The target was a lectin-like protein from Protopterus annectens, with the sequence: MKSLVLFLSFLAVAWCTPKGLRGELHQNSTNGPQIEKTMIYGTATIHYFSTPKTFTDAEMYCRRYGRNGHLVSIHGVKLNNLVLHLVKYTHGKSTHTTWIGGMRFLQAQNYIWTDGSKWNYSKWVPGEPNNVKQKELCSEMYTGDYKPGLWNDVDCAKTRPFVCFY

The starting binder was a nanobody (VHH) of 118 residues: QVQLQESGGGLVQAGGSLRLSCAASGSISSADIMGWYRQAPGKEREFVAAILSPRATSYADSVKGRFTISRDNAKNTVYLQMNSLKPEDTAVYYCAVALTLSSGKVYWGQGTQVTVSS

The two are predicted to dock like this:
């Protein structure tokens, strides 16, 4: 086999993948195809999963990866924009949201990251987080066209695509 | 359903220490939040401390540096080590578990009294 044939096969697979299905496409026992995307950030991997999970199930899933996998913690605008870029271009321009690793306790004023890193950056939608419902303790990022890259608090039992950091 | 049982309360002199325990029964994930709240006479219940994992903890400013929260996931138990106790720490202490809050429910224990004498 010539090395040119191997290169063409590899490149053909990359170019034959529809743009809306970038990354690894997996079929599972649930509905529809799963989409996963990764990028490297320093020594860590940012890994998007399109299969919706509750916040807790998403966090537990992330813990399977690497030594210290968690839902992503975001400590600056650079990583916030990279997470948005990774996810937003997966599903086109529809409005949707994606779990990130922030949560708080009932009546606590402070959020924590599930990975235990310092809470020192936020990108909330203006007026969020609000305390009106007392149920919205988990964090999501808007990852479609509506308020892209801004954060919202939401019921932890909602199911969302999610981003692991490991 | 989650049931919570606190223990370890009592009377202690100012400057002393107590360790509270709370055992949970039922389905609790290591990704669920466990915490402690307190209510002094005539006051509303207030947040004390919460834990997800050894590095993912939160404390009220009034107890930071004096109280330490920990959990044992194998035993479904959360602990509150309370050092350098002050009369202002006198309250009923409640254990709480916030399971994903998928139903909007927080499960509460029955409470344990902590009294700090001057």
């Amino acid at each position: 086999m010539k090395s040119l044939v191997l290169f063409l096969s590899f490149l053909a697979v990359a170019w034959c993948t529809p743009k809306g299905l970038r990354g690894e496409l997996h079929q599972n026992s649930t509905n529809g195809p799963q989409i996963e995307k990764t990028m490297i950030y320093g020594t860590a991997t940012i890994h998007y999963f399109s299969t919706p999970k509750t916040f807790t199930d998403a966090e537990m899933y992330c813990r399977r990866y690497g030594r210290n996998g968690h839902l992503v913690s975001i400590h600056g605008v650079k990583l916030n924009n990279l997470v948005l870029h990774l996810v937003k271009y997966t599903h086109g321009k529809s409005t949707h949201t994606t779990w990130i690793g922030g949560m708080r306790f009932l009546q606590a004023q402070n959020y924590i990251w599930t990975d235990g890193s310092k809470w020192n950056y936020s990108k909330w939608v203006p007026g969020e987080p609000n305390n009106v419902k007392q149920k919205e303790l988990c964090s999501e990022m808007y990852t479609g066209d509506y308020k892209p890259g801004l954060w919202n608090d939401v019921d932890c039992a909602k199911t969302r695509p999610f981003v692991c950091f490991y | 359903q989650v049931q919570l049982q606190e223990s370890g309360g009592g009377l202690v002199q100012a400057g002393g220490s107590l360790r509270l325990s709370c055992a949970a029964s039922g389905s609790i994930s290591s990704a669920d939040i466990m915490g402690w709240y307190r209510q002094a006479p005539g006051k509303e219940r207030e947040f004390v401390a919460a834990i997800l994992s050894p590095r993912a903890t939160s404390y009220a400013d009034s107890v930071k540096g004096r109280f330490t929260i920990s959990r044992d996931n194998a035993k479904n138990t959360v602990y509150l080590q309370m050092n350098s106790l002050k009369p202002e720490d006198t309250a009923v202490y409640y254990c709480a578990v916030a399971l994903t809050l998928s139903s909007g429910k927080v499960y509460w224990g029955q409470g344990t009294q902590v009294t700090v004498s001057s």

The site combined a helical stretch of the target (Phe55, Thr56, Met60, Arg63), the strand residues Met103 and Cys138, a loop spanning Phe105 to Gly116, and other loop residues including Cys156. Initially, the binder's CDR1 met the helix, Met103 and Phe105, CDR2 lay against Phe105 and Thr114, and CDR3 reached Cys156. Its framework residues Tyr37 and Phe47 covered target Phe105 to Ala108.

Residues are numbered sequentially along each chain, not by an antibody scheme. Every structure, and every gain, loss or lack of change, was estimated by computation rather than measured. Each mutant was made from the baseline, meaning the best design so far, and compared with it.

## Mutant 1: Pro54 to Ser

Binder Pro54, in CDR2, had no consistent target contact. Its mutation to Ser scored about level with the baseline and was not kept. Ser54 hydrogen-bonded to the backbone of target Thr114, and the binder shifted, forming a salt bridge from its Asp32 to target Arg63. Lost packing elsewhere, including on target Met60 and Gln107, may have offset these gains.

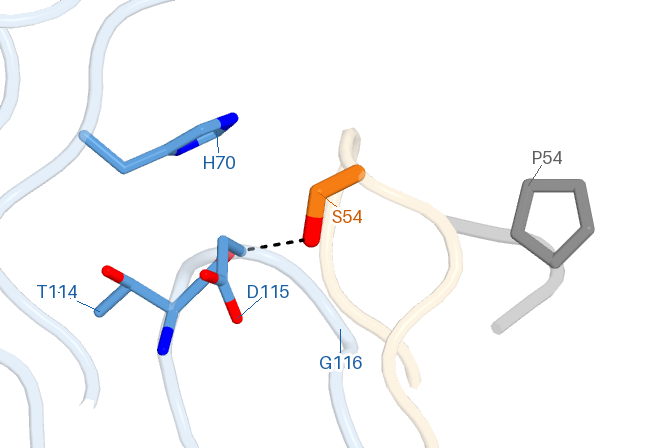
Pro54 to Ser near target Thr114, Asp115 and Gly116, with the old binder laid onto the new pose (old side chain gray, new one orange, target residues blue). Dashes in these pictures mark polar contacts in a single prediction; the discussion ignores those that don't recur across predictions.

## Mutant 2: Ser29 to Ala and Ile33 to Leu

In the binder's CDR1, Ser29 grazed target Thr56 and Met60, while Ile33 rested against target Met103 and Phe105. The double mutant scored far below the baseline and could not be placed reliably on the target. Leucine's different branching may have fitted this hydrophobic patch poorly, but neither mutation was tested alone.

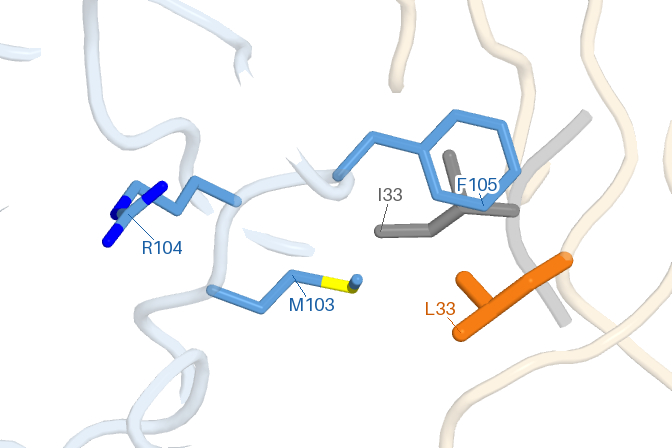
Ile33 to Leu beside target Met103, Arg104 and Phe105.

## Mutant 3: Leu52 to Pro

Proline replaced binder Leu52, a CDR2 residue lying against target Thr114. The predicted effect was strongly negative, and no dependable pose emerged. Proline restricts the backbone and lacks an amide hydrogen, so it may have distorted CDR2 as well as removing leucine's packing.

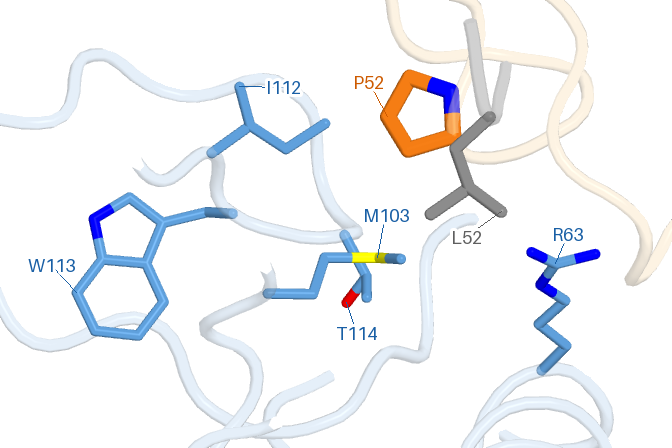
Leu52 to Pro near target Met103, Ile112 and Thr114.

## Mutant 4: Leu52 to Gln

The same leucine, in contact with target Thr114, was changed to glutamine. This mutant was predicted to bind worse. Gln52 touched target Met103 and Thr114, but binder Tyr37 lost its hydrogen bond to the target's Leu106 backbone and its contact with target Gln107. A polar amide probably suited this partly nonpolar surface less well than leucine.

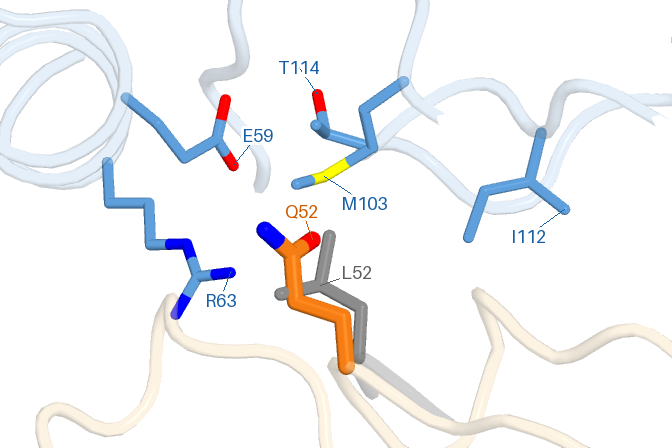
Leu52 to Gln near target Arg63, Met103 and Thr114.

## Mutant 5: Asp32 to Asn and Thr100 to Ser

Binder Asp32 (CDR1) only brushed target Thr56, whereas binder Thr100 (CDR3) leaned on target Cys156. The pair of mutations scored above the baseline, and both were carried forward. Asn32 had no persistent contact and Ser100 merely skimmed target Thr56, but binder Leu101 now packed against target Phe55, Met103 and Cys138. That hydrophobic packing may explain the gain, which could not be assigned to either mutation alone.

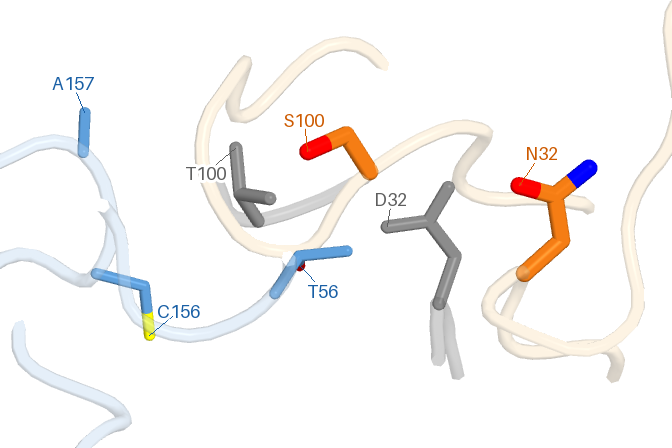
Thr100 to Ser and Asp32 to Asn, with target Thr56, Cys156 and Ala157.

## Mutant 6: Ala56 to Ile

Binder Ala56, in CDR2, lightly touched target Phe105, Ile112, Trp113, Thr114 and Gly116. With isoleucine there, the design was predicted to bind far worse, and its placement was uncertain. The space beside this target loop was probably too tight for a larger, branched side chain.

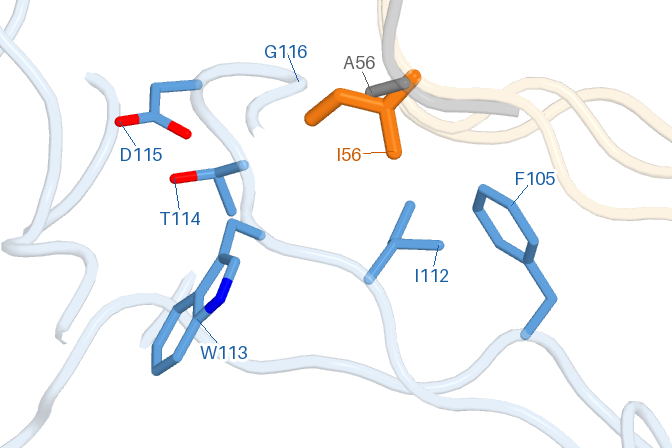
Ala56 to Ile, laid onto the earlier design's pose, beside target Phe105 and Ile112 to Gly116.

## Mutant 7: Ile51 to Pro

Ile51 of the binder's CDR2 made only glancing contact with target Phe105. Its mutation to proline had a large negative predicted effect. Pro51 found no steady partner, and the pose moved: binder Tyr37 gained a hydrogen bond to the target's Phe105 backbone, while binder Ala31 and Ile33 parted from target Met60 and Met103, respectively. Ile51 may therefore have mattered mainly in supporting the shape of CDR2.

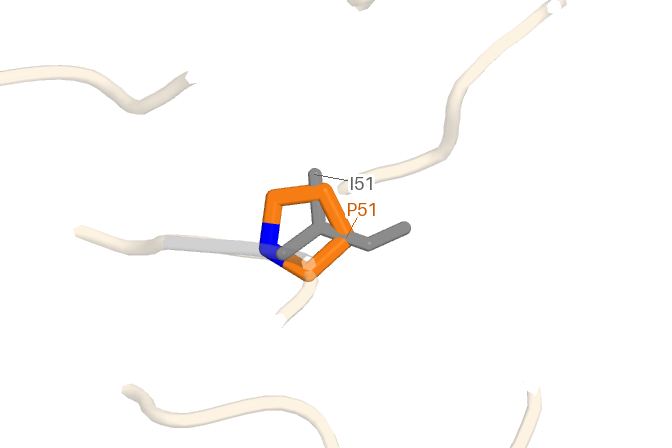
Ile51 to Pro, with the old binder laid onto the new pose and no target residue close enough to draw.

## Mutant 8: Leu52 to Ala

Binder Leu52, which contacted target Thr114, was shortened to alanine. The mutant scored below the baseline. Ala52 lay against target Phe105, and binder Ala56 took up the contact with target Thr114. A methyl group presumably filled this space less completely than leucine had.

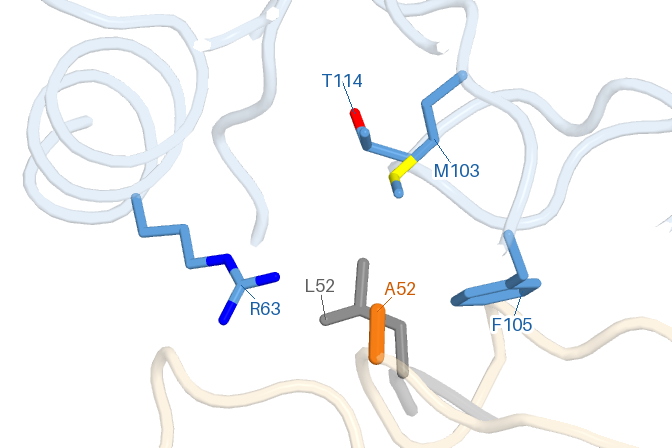
Leu52 to Ala near target Met103, Phe105 and Thr114.

## Mutant 9: Ala50 to Ser

Serine added a hydroxyl to binder Ala50, which sat against target Phe105 from CDR2. The predicted effect was negative. Ser50 retained that contact, and binder Ala96 also reached the same residue, so the contacts did not explain the decline. One possibility is the cost of burying a polar group beside an aromatic ring.

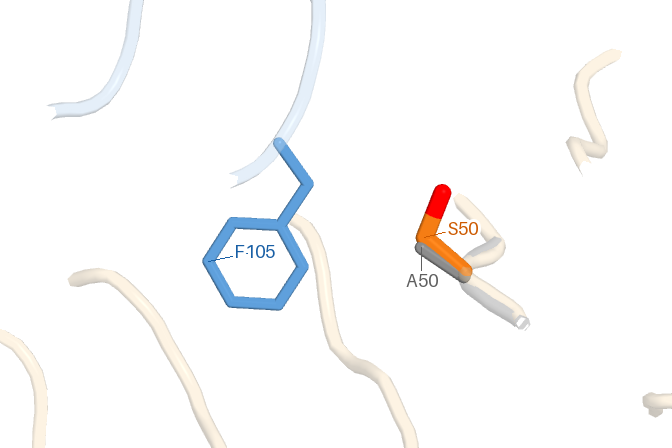
Ala50 to Ser beside target Phe105, with the old binder laid onto the new pose.

## Mutant 10: Ala31 to Gly

Mutation to glycine removed the methyl group of binder Ala31, a CDR1 residue resting on target Met60. The mutant was predicted to bind better and became the baseline. Gly31 scarcely reached Met60, and binder Ile33 and Leu101 lost contact with target Met103 and Cys138, respectively. These losses did not account for the gain; glycine may have let CDR1 settle more easily beside the helix.

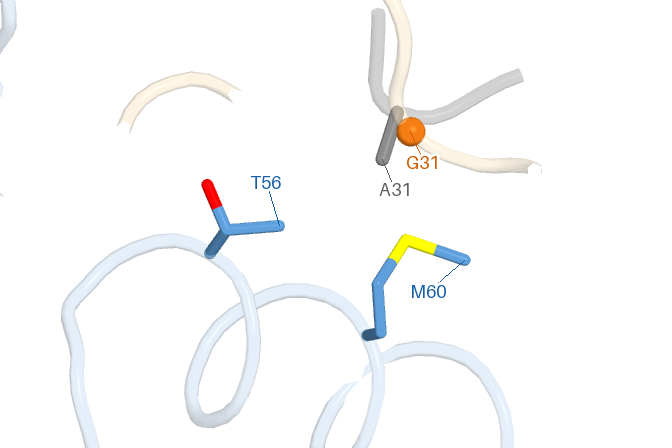
Ala31 to Gly beside target Thr56 and Met60.

## Mutant 11: Ala98 to Phe

Binder Ala98, in CDR3, was in marginal contact with target Glu136. The predicted effect of phenylalanine was roughly neutral, and the baseline stood. Phe98 packed against target Leu106, and binder Arg55 against target Gly116. However, binder Ser102 lost its hydrogen bond to the target's Cys156 backbone and its contact with target Ala157, perhaps cancelling the benefit.

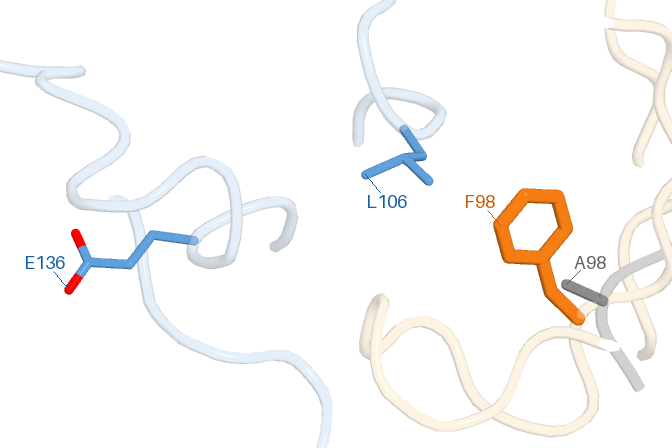
Ala98 to Phe near target Leu106 and Glu136.

## Mutant 12: Gly31 to Ser

Binder Gly31, just within reach of target Met60, was changed to serine. The result scored far below the baseline. Ser31 hydrogen-bonded to target Arg63 and binder Leu101 reached target Glu59, but binder Ser58 left target Phe105 and binder Ser102 lost its bond to target Cys156. As alanine had also scored below glycine, a side chain here may have hindered the seating of the other loops.

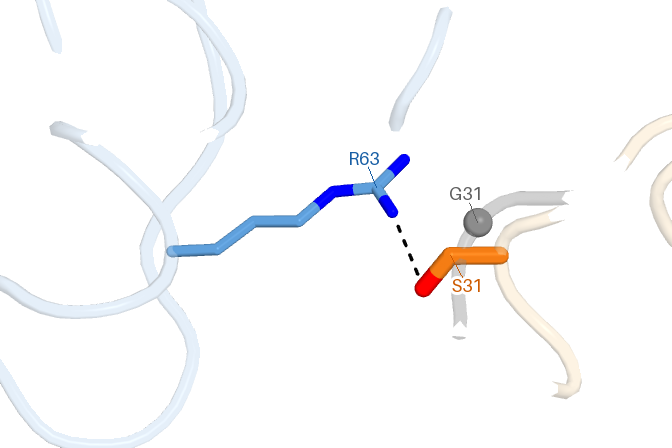
Gly31 to Ser beside target Arg63, with the old binder laid onto the new pose.

## Mutant 13: Ile51 to Tyr and Ser58 to Lys

Both of these binder CDR2 residues bordered target Phe105, Ile51 loosely and Ser58 closely. Mutated together, they gave a design predicted to bind far worse, with no trustworthy pose. The larger side chains may have crowded the ring or disturbed CDR2, although their separate effects were unknown.

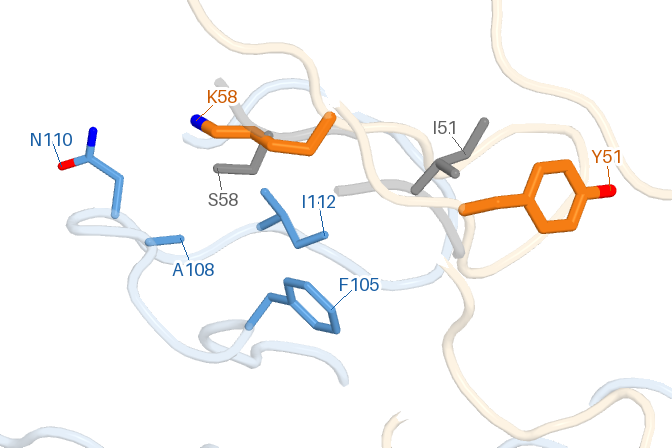
Ser58 to Lys and Ile51 to Tyr, with target Phe105, Ala108, Asn110 and Ile112.

## Mutant 14: Ser102 to Lys

Binder Ser102, in CDR3, hydrogen-bonded to the backbone of target Cys156 and packed against that residue and Ala157. Lysine in its place had a strongly negative predicted effect. Lys102 instead contacted target Thr54 and formed a salt bridge with target Asp57, while binder Leu52 lost target Phe105. The charge pair apparently could not replace serine's close fit to the target backbone.

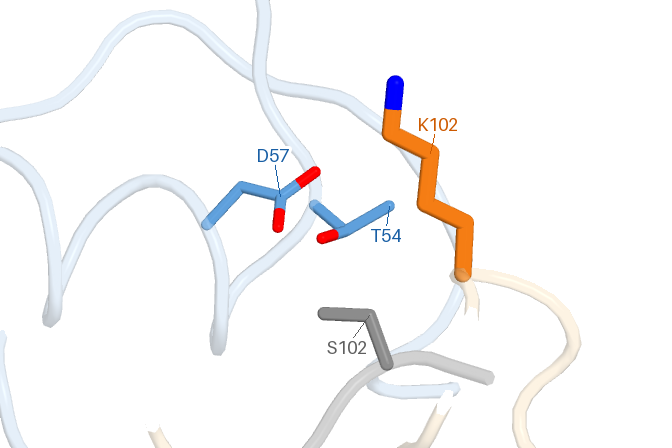
Ser102 to Lys near target Thr54 and Asp57, with the old binder laid onto the new pose.

## Mutant 15: Leu52 to Asn

In this baseline, binder Leu52 touched both Phe105 and Thr114 of the target. The asparagine mutant scored far below it. Asn52 hydrogen-bonded to the backbone of target Trp113 and Thr114, but the binder moved, and its Ser102 lost the bond to target Cys156 and the packing on Ala157. Together with the other substitutions here, this suggested a need for nonpolar bulk.

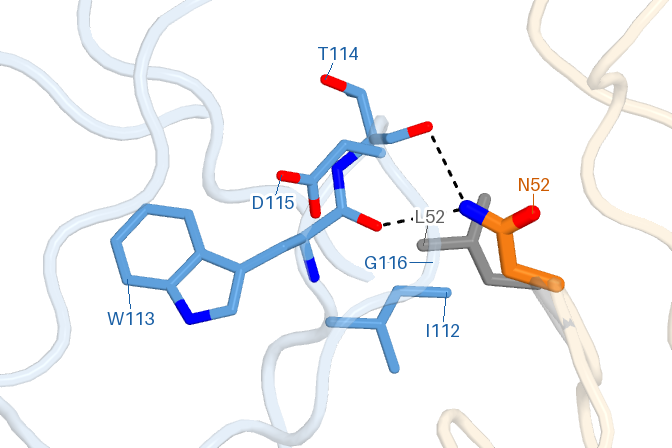
Leu52 to Asn beside target Ile112 to Gly116, with the old binder laid onto the new pose.

## Mutant 16: Leu101 to Ile

Binder Leu101, in CDR3, lay against target Phe55, Thr56 and Met103, and its backbone hydrogen-bonded to Thr56. The predicted effect of isoleucine was positive, and the mutation was kept. Ile101 preserved the backbone bond and packed against target Phe55, Met103 and Cys156, although binder Ser102 lost target Ala157. Branching nearer the backbone probably matched this hydrophobic patch more closely.

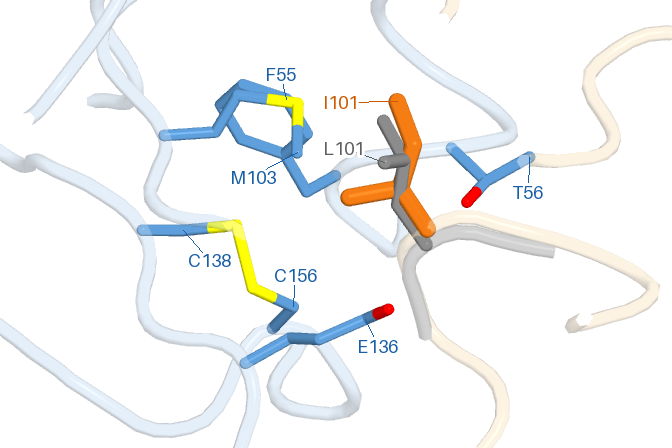
Leu101 to Ile among target Phe55, Thr56, Met103 and Cys156.

## Mutant 17: Ser102 to Tyr

Binder Ser102 now hydrogen-bonded to the backbone of target Phe55, Thr56 and Cys156, made further bonds to Thr56, and rested on Cys156. With tyrosine there, the design was predicted to bind far worse. Tyr102 packed against target Met103, Leu137, Cys138 and Cys156, but of the hydrogen bonds only that from its own backbone to Thr56 survived. Binder Leu52 and Ser58 also lost target Phe105. The added packing seemed a poor exchange for the polar network.

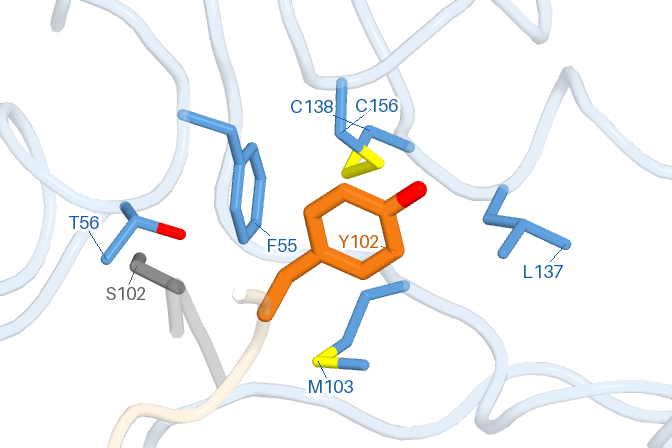
Ser102 to Tyr near target Thr56, Met103, Leu137 and Cys156, with the old binder laid onto the new pose.

## Mutant 18: Ala56 to Ile and Ser102 to Met

Binder Ala56 skirted target Phe105 and the loop around Thr114, while binder Ser102 was hydrogen-bonded to target Phe55, Thr56 and Cys156. The double mutant scored far below the baseline and yielded no reliable pose. Ile56 alone had been very unfavorable in an earlier baseline, so methionine's share was unclear, though it lacked serine's hydroxyl.

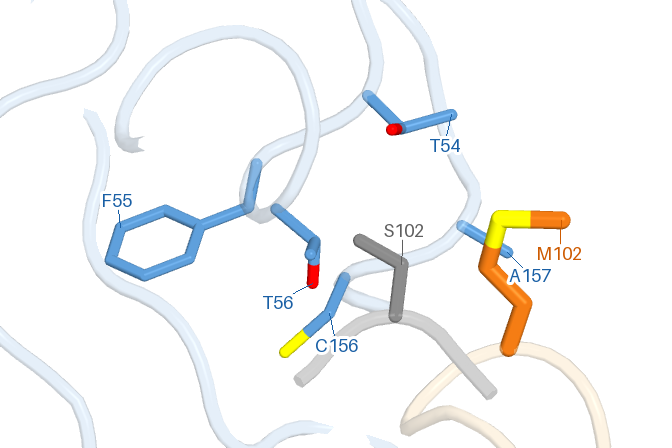
Ser102 to Met near target Phe55, Thr56 and Cys156.

## The final design

The best design was mutant 16, which carried Ala31 to Gly, Asp32 to Asn, Thr100 to Ser and Leu101 to Ile. It scored far above the start, and its interface was predicted with confidence.

Its sequence was: QVQLQESGGGLVQAGGSLRLSCAASGSISSGNIMGWYRQAPGKEREFVAAILSPRATSYADSVKGRFTISRDNAKNTVYLQMNSLKPEDTAVYYCAVALSISSGKVYWGQGTQVTVSS

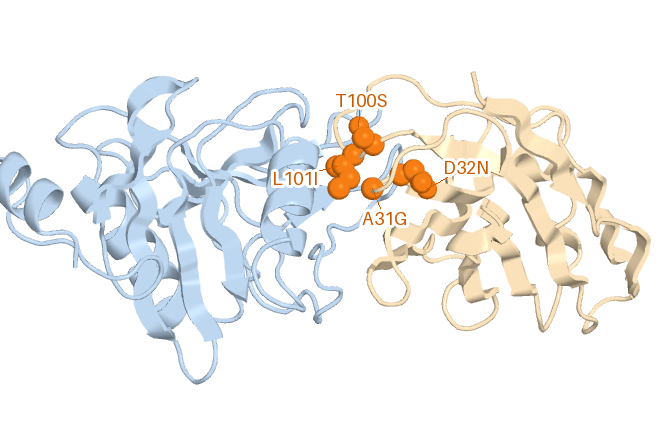
The whole final complex, with the target pale blue, the binder pale orange and side chains that differ from the start as orange spheres.

In CDR3, the predictions favored a branched hydrophobic residue beside a small polar one: binder Ile101 against target Phe55, Met103 and Cys156, and binder Ser102 bonded to the neighboring target backbone. A second cluster surrounded target Phe105, comprising binder Ile33, Ala50, Leu52 and Ser58. There, alanine was preferred to serine at position 50, and leucine, which also reached target Thr114, to every alternative tried at 52. The binder's aromatic Tyr37 and Phe47 covered target Leu106 to Ala108, but were never varied.

Elsewhere in the binder, the predictions favored glycine at 31, a small side chain at 56, and Asn32 with Ser100 as a pair. They disfavored proline at 51 or 52, polar or shortened side chains at 52, and large ones at 102. They also argued against gaining a hydrogen bond or salt bridge at the expense of binder Ser102's hold on the target backbone.